Scientist: The target is a phage head-tail adaptor from Lacticaseibacillus: MNDWSEDVTLVDSVIVPDEYGNQVPTETHRVVQASKREIAMNEFYTAAQAGIRPAVELIIHTFEYEGEQVMIYKGQRYSLIRTYQRNDDELEIYLEQKVSDDGN

The starting nanobody, numbered sequentially along its chain, is: EVQLLESGGGEVQPGGSLRLSCAASGFTFSDYWMSWYRQAPGKQREWVSAIKTDGRTYYAESVKGRFTISRDNAKNTLYLQMSSLRAEDTAVYYCASDAISIIPVPGDPRPYWGQGTLVTVKP

Modelled complex:
Amino acid sequence: MNDWSEDVTLVDSVIVPDEYGNQVPTETHRVVQASKREIAMNEFYTAAQAGIRPAVELIIHTFEYEGEQVMIYKGQRYSLIRTYQRNDDELEIYLEQKVSDDGN
Amino acid sequence: EVQLLESGGGEVQPGGSLRLSCAASGFTFSDYWMSWYRQAPGKQREWVSAIKTDGRTYYAESVKGRFTISRDNAKNTLYLQMSSLRAEDTAVYYCASDAISIIPVPGDPRPYWGQGTLVTVKP
Repeated sequence: MNDWSEDVTLVDSVIVPDEYGNQVPTETHRVVQASKREIAMNEFYTAAQAGIRPAVELIIHTFEYEGEQVMIYKGQRYSLIRTYQRNDDELEIYLEQKVSDDGN
Repeated sequence: EVQLLESGGGEVQPGGSLRLSCAASGFTFSDYWMSWYRQAPGKQREWVSAIKTDGRTYYAESVKGRFTISRDNAKNTLYLQMSSLRAEDTAVYYCASDAISIIPVPGDPRPYWGQGTLVTVKP
């Protein structure tokens, strides 16, 4: 059941000049509405056996996605593992949390 | 300040047509993806349609083939042409902007919303 009660941030990156004219990589953020799904227990167990980090499945509106590879959800950074378009208005996204440090 | 003002709602018979408009001000309209949502009494708000800055359009399955979204950047106006209306299309319709920046702007957390316009399709 899609309730659209969650927020997820789609993260991209561009190069912009700073106040001194240096070309600096700068993140862009777009916050979109999402619905959350739990990862099936067997998928979670199999991932843990292979050393894969906990994952989150979200559903966003298809038009929102422009190819971003990084998401922020509940303050944590995730890599996008895959997408699955259900239809013209629903896109499943599968996210894996990075293990390194605090997600910088 | 950002304003989105919907108009064009009203009562219509099944099979009829209406055109909704959304007048936008307070931002650079041509830089934003725009969307229509609707909310029937006692139900969750649902997405209806979106149009991107490059002209691509998207529709919910329930309205595909019956509704046409369009925009006029010179008039800062978003439109929804609704045809073949059904009783289940009865709702308050809202326009919304999705913040898309040509230049990076950290953390725009929310689209802007209009006040809504009521569409009633008689049973």

Colleague: All structures here, and every verdict on binding, are computed rather than measured.

Scientist: What does I102->Y in the binder's CDR3 do?

Colleague: Predicted binding is essentially unchanged. I102 has no consistent partner, whereas the tyrosine lies against target T28. That added contact brings no clear advantage, so the starting design remains the incumbent, the best so far against which each step is compared.

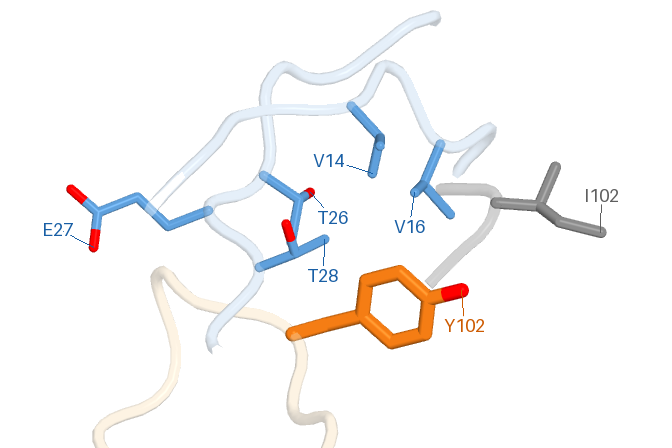
I102->Y near target V14, V16, T26, E27 and T28 (blue), with the old side chain gray, the new one orange and the old binder overlaid on the new pose. Throughout, dashed lines are the polar contacts of just the one model drawn; a bond that most other predictions lack is treated as absent in the text.

Scientist: And D98->P, in the same loop?

Colleague: Predicted affinity decreases. D98 sits close to target E64, another negative charge, and proline removes that pairing, yet the variant cannot be placed reliably on the target. Proline restricts the backbone and lacks an amide hydrogen, which may cost more than removing the charge saves.

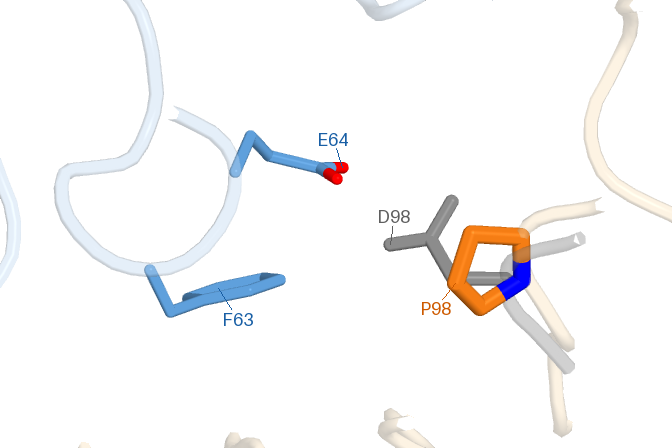
D98->P with target F63 and E64.

Scientist: How does S35->T in CDR1 fare?

Colleague: It comes out behind in the prediction. S35 only grazes target F63, and with threonine there is no dependable model of the complex. Perhaps the extra methyl group is hard to accommodate, but the contacts don't establish that.

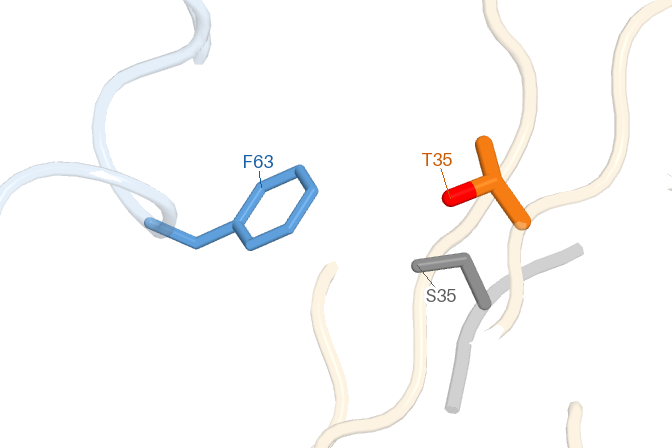
S35->T with target F63.

Scientist: What about Y58->N in CDR2?

Colleague: That is predicted to be deleterious. Y58 rests against the ring of target F63, while the asparagine variant's position is uncertain. A short, polar amide is probably a poor substitute for a broad aromatic surface beside phenylalanine.

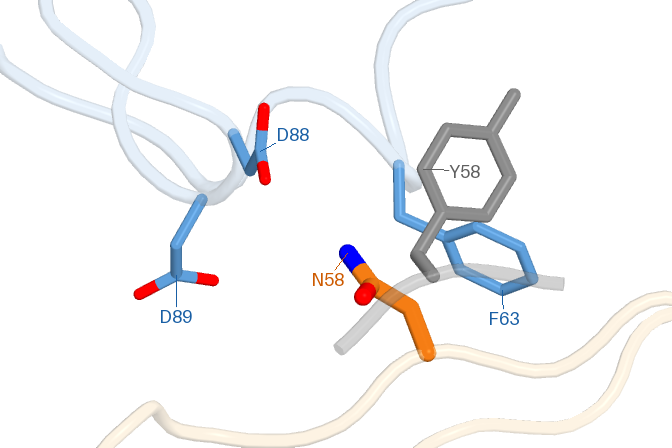
Y58->N with target F63, D88 and D89.

Scientist: And Y58->T at the same position?

Colleague: Predicted binding is again reduced, with no trustworthy pose. Threonine has a hydroxyl, as tyrosine does, but lacks its reach and ring. Both replacements suggest that a small side chain here covers target F63 too poorly, and Y58 stays.

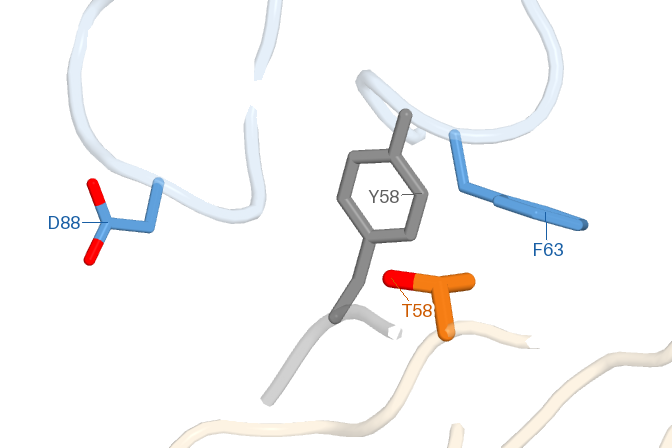
Y58->T with target F63 and D88.

Scientist: What happens with P104->Y + P109->D in CDR3?

Colleague: Predicted affinity decreases. In the incumbent, P104 brushes target E27 and P109 brushes target V31; the variant has no well-defined placement. Losing the prolines might loosen the loop, but such light contacts explain little, and neither mutation can be blamed alone.

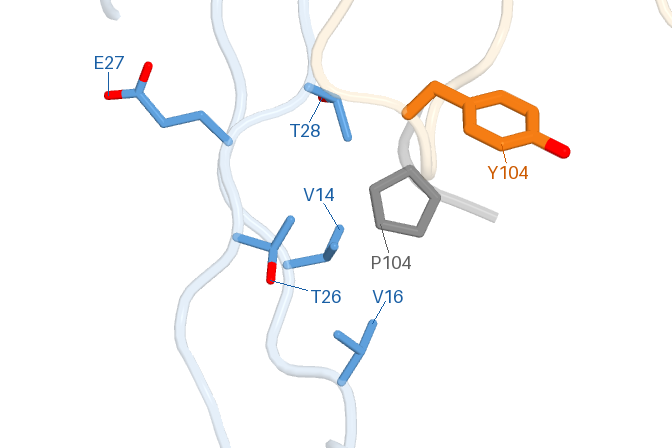
P104->Y with target V14, V16, T26, E27 and T28.

Scientist: How about G107->A, also in CDR3?

Colleague: It is predicted to be neutral. Neither residue holds a steady contact with the target. Elsewhere, binder Y37 gains packing against target W4 and a hydrogen bond to target H61, and binder A99 forms a backbone hydrogen bond with target V31. These bring no net benefit, so the starting design stays.

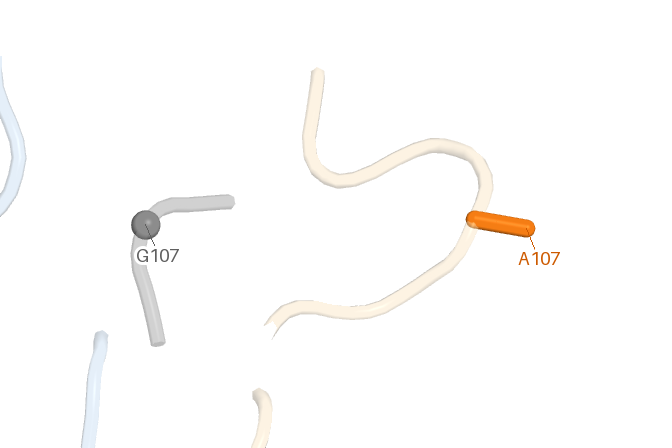
G107->A, with the old binder overlaid on the new pose and no target residue near enough to draw.

Scientist: What does D98->Y do?

Colleague: Predicted binding is greatly improved, and this becomes the incumbent. Where aspartate put a negative charge beside target E64, tyrosine hydrogen-bonds to that glutamate and packs against target V32, F63 and E64. It plausibly relieves repulsion while covering a partly hydrophobic patch. Given the proline result, removing the charge does not seem sufficient.

Elsewhere, binder Q44 meets target D3, binder E61 gains a backbone hydrogen bond to target D89, and the backbones of binder I103 and target E27 pair up.

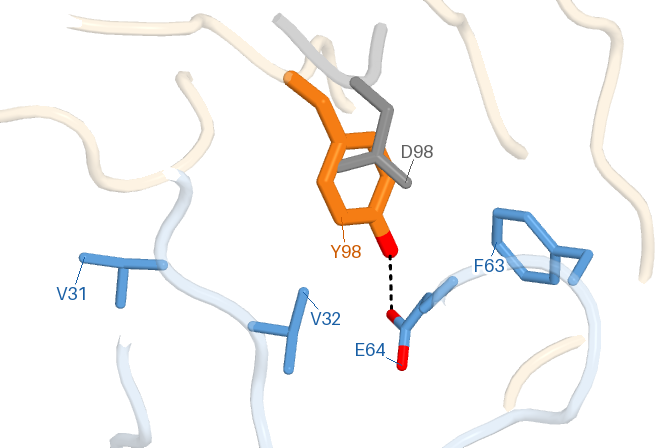
D98->Y with target V31, V32, F63 and E64.

Scientist: With Y98 carried forward, what about P109->L?

Colleague: Predicted affinity stays about level. In this incumbent, P109 lies against target H29 and V31, while leucine touches only V31. Either nonpolar side chain seems acceptable there, and the proline is retained.

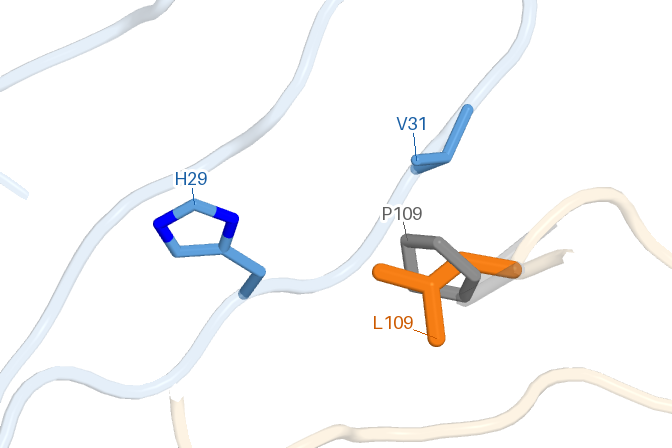
P109->L with target H29 and V31.

Scientist: How does I102->G compare?

Colleague: It comes out behind in the prediction. I102 now packs against target T26; glycine instead makes a backbone hydrogen bond to target T28. Binder A99 and P109 gain backbone hydrogen bonds to target R30 and V31, respectively. However, binder S101 loses its backbone pairing with target H29, and binder I103 loses both pairing and packing with target E27. Glycine's flexibility may unsettle the alignment of CDR3 along this target strand.

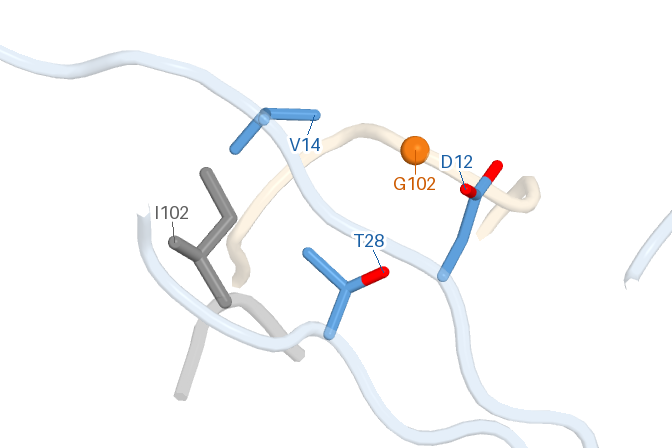
I102->G with target D12, V14 and T28, the old binder overlaid on the new pose.

Scientist: And Y98->W + I100->S, both in CDR3?

Colleague: Predicted binding is sharply reduced. The step replaces the tyrosine that engages target V32, F63 and E64 and the isoleucine that leans on target R30, and no reliable pose emerges. Tryptophan may not reproduce tyrosine's hydrogen bond, and serine offers little packing surface, but their effects cannot be separated.

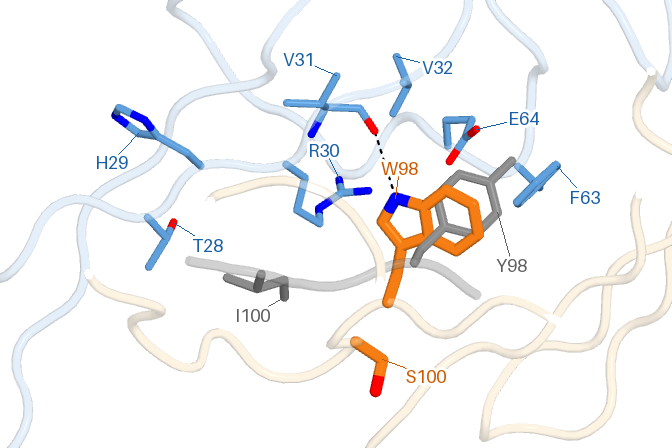
Y98->W + I100->S with target T28, H29, R30, V31, V32, F63 and E64.

Scientist: What about Y58->M + I102->S?

Colleague: The pair is predicted to be deleterious. Methionine still reaches target F63, but serine gives up isoleucine's packing against target T26 and only skims target E27 and T28. In the binder's framework, W47 loses target F63 and D89, and Q44 loses target D3. Thinner packing may explain the result, with either mutation or both responsible.

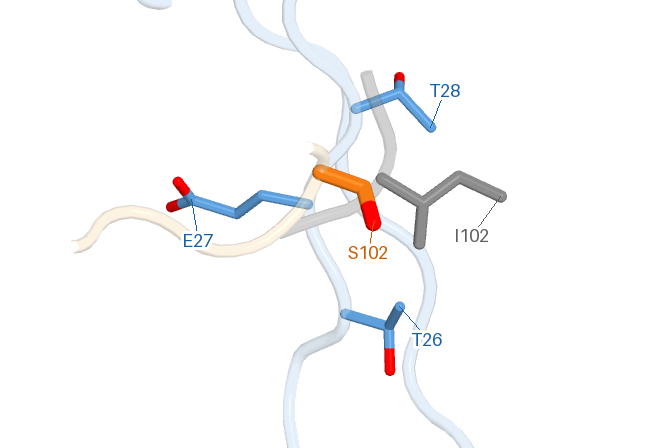
I102->S with target T26, E27 and T28.

Scientist: How does A50->Y + I103->H turn out?

Colleague: It falls far behind in the prediction. A50 in CDR2 sits against target F63, while I103 in CDR3 pairs with the backbone of target E27 and packs against E27 and H29. The variant's placement is unresolved. Tyrosine could crowd the phenylalanine, and histidine could suit the strand less well than isoleucine, but this step isolates neither.

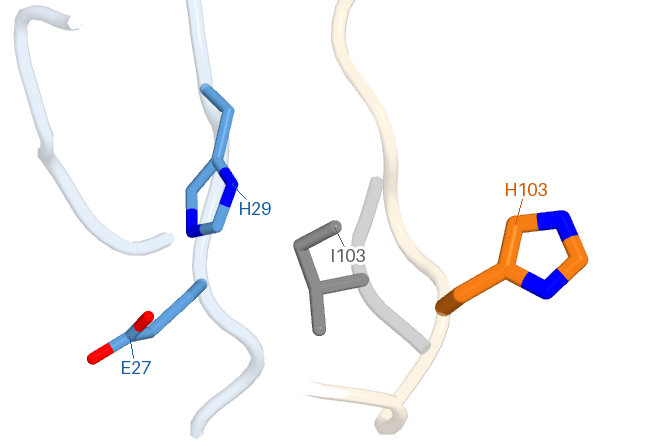
I103->H with target E27 and H29.

Scientist: What is the effect of I100->Y?

Colleague: Predicted affinity increases, and Y100 joins Y98 in the incumbent. Isoleucine contacts target R30, whereas tyrosine spans both T28 and R30. Alternate residues of a strand point the same way, so a broad ring may be well suited to covering the two.

The framework contacts shift too. Binder Y37 picks up target W4 and Q33, and binder Q44 picks up target M1. Binder W47 and E61 let go of target D89, and E61 is no longer near the like charge of target D88.

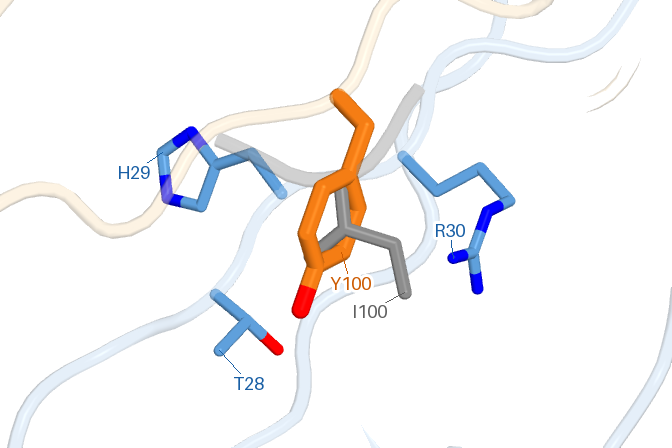
I100->Y with target T28, H29 and R30.

Scientist: And S101->T + P111->W in CDR3?

Colleague: Predicted binding is improved, and both are carried forward. Threonine keeps serine's backbone hydrogen bond with target H29. P111 packs against target D7 and V31; tryptophan gives up D7, keeps V31 and adds a hydrogen bond to its backbone. Meanwhile, binder Y37 loses its packing with target W4 and Q33, and binder Q44 loses target D3. The new hydrogen bond could help, as could threonine's preference for extended strands, so the credit belongs to the pair.

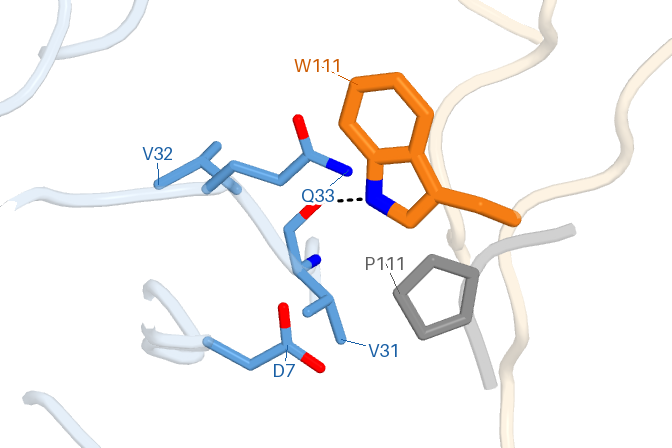
P111->W with target D7, V31, V32 and Q33.

Scientist: What does A50->F do on that background?

Colleague: Predicted affinity decreases steeply. Phenylalanine touches target F63 just as alanine does, but binder Y98 loses its own contact with F63. The larger ring probably disturbs the fit around that residue. This is consistent with the earlier variant containing A50->Y, although that one carries a second mutation.

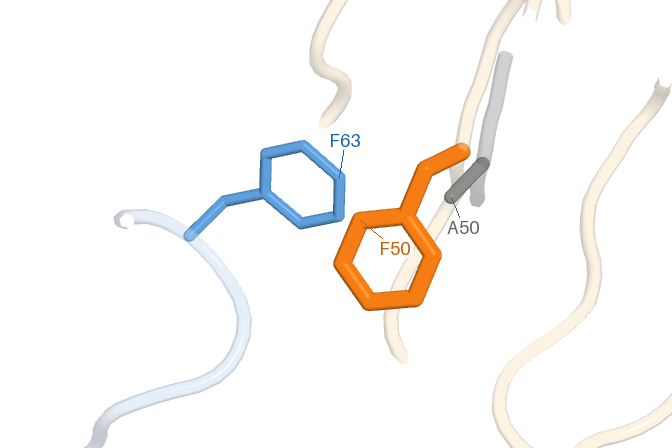
A50->F with target F63.

Scientist: How about K52->I + T101->L?

Colleague: That is predicted to be strongly deleterious. K52 in CDR2 packs against target F63, hydrogen-bonds to its backbone and forms a salt bridge with target E66. Binder T101 pairs with the backbone of target H29. The variant yields no credible pose. Isoleucine cannot supply lysine's polar interactions, which is a plausible cause, though leucine may also contribute.

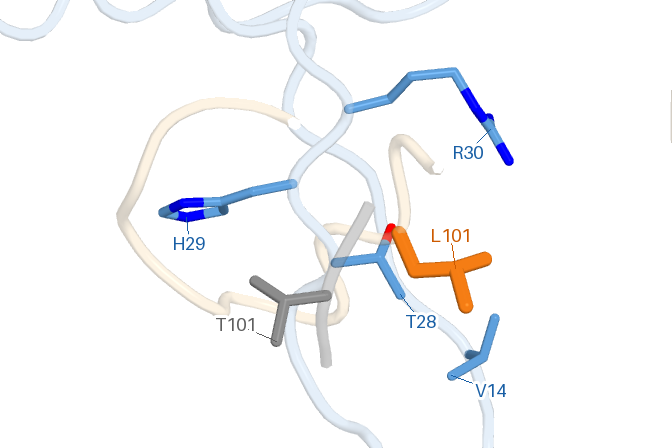
T101->L with target V14, T28, H29 and R30, the variant overlaid on the earlier design's pose.

Scientist: What happens with W111->I?

Colleague: It comes out far behind in the prediction. Isoleucine packs against target V31, V32 and Q33, but loses tryptophan's hydrogen bond to the V31 backbone. Binder Y37 also gains packing with target W4, and binder R45 a hydrogen bond to the W4 backbone, without making up the difference. This suggests that the indole's hydrogen bond or its shape matters more than touching additional residues.

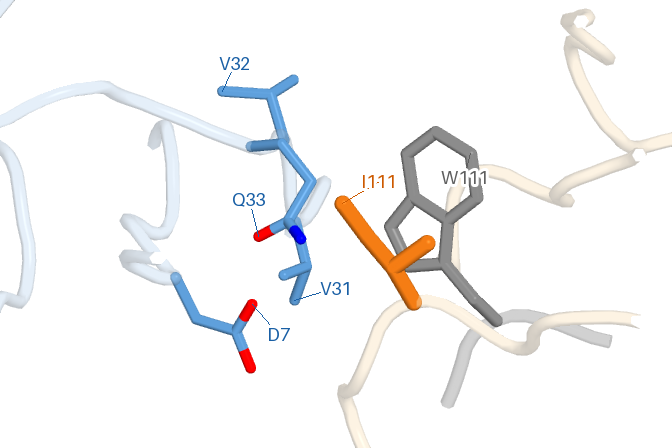
W111->I with target D7, V31, V32 and Q33.

Scientist: And W33->M in CDR1?

Colleague: Predicted binding is greatly reduced, so the incumbent stands. W33 lies against target R30, E64 and E66, while the methionine variant cannot be positioned with confidence. A flexible chain probably cannot replace the broad, rigid surface that tryptophan offers those long, charged side chains.

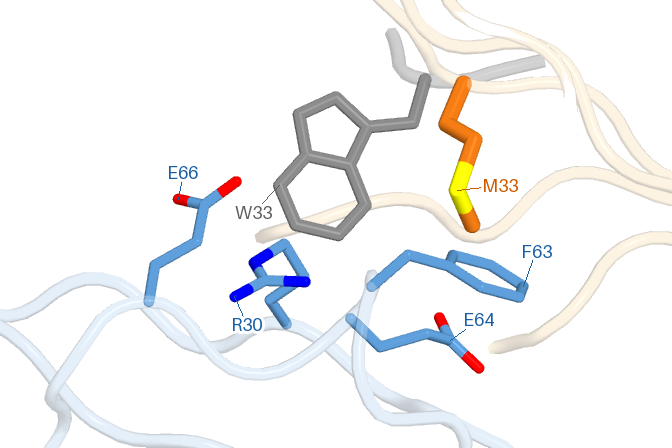
W33->M with target R30, F63, E64 and E66.

Scientist: Which design is best overall?

Colleague: The one carrying D98->Y + I100->Y + S101->T + P111->W. It comes out far ahead of the start in the prediction, with a confidently modelled interface. Its sequence is: EVQLLESGGGEVQPGGSLRLSCAASGFTFSDYWMSWYRQAPGKQREWVSAIKTDGRTYYAESVKGRFTISRDNAKNTLYLQMSSLRAEDTAVYYCASYAYTIIPVPGDPRWYWGQGTLVTVKP

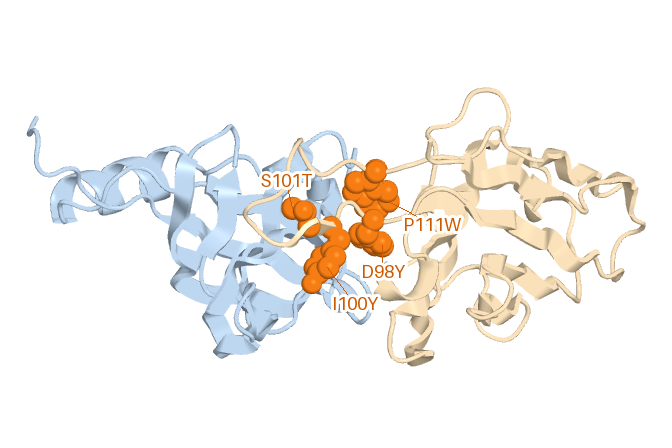
The whole final complex, with the target pale blue, the binder pale orange and side chains that differ from the start as orange spheres.

Scientist: So what does this target want from a binder?

Colleague: The predictions favor a close fit around target F63, E64 and E66. Binder W47, A50, K52, Y58 and Y98 surround the phenylalanine, with a small residue preferred at 50 and tyrosine preferred over short polar residues at 58. Tyrosine at 98 combines packing with a hydrogen bond to target E64. Positively charged K52 and R56 on the binder meet target E66, and the large ring of binder W33 bridges this patch and target R30.

They also favor a CDR3 that runs along the target's strand, with binder A99, T101 and I103 pairing through their backbones with target V31, H29 and E27. Tyrosine at binder position 100 covers target T28 and R30, isoleucine at 102 packs beside it, and tryptophan at 111 hydrogen-bonds to the backbone of target V31.

On the binder, the predictions argue against aspartate or proline at 98, a bulky ring at 50, threonine at 35, glycine at 102, and trading the tryptophans at 33 or 111 for nonaromatic side chains. Extra contacts alone do not reliably raise predicted affinity, particularly when they come at the expense of the strand pairing or the fit around target F63.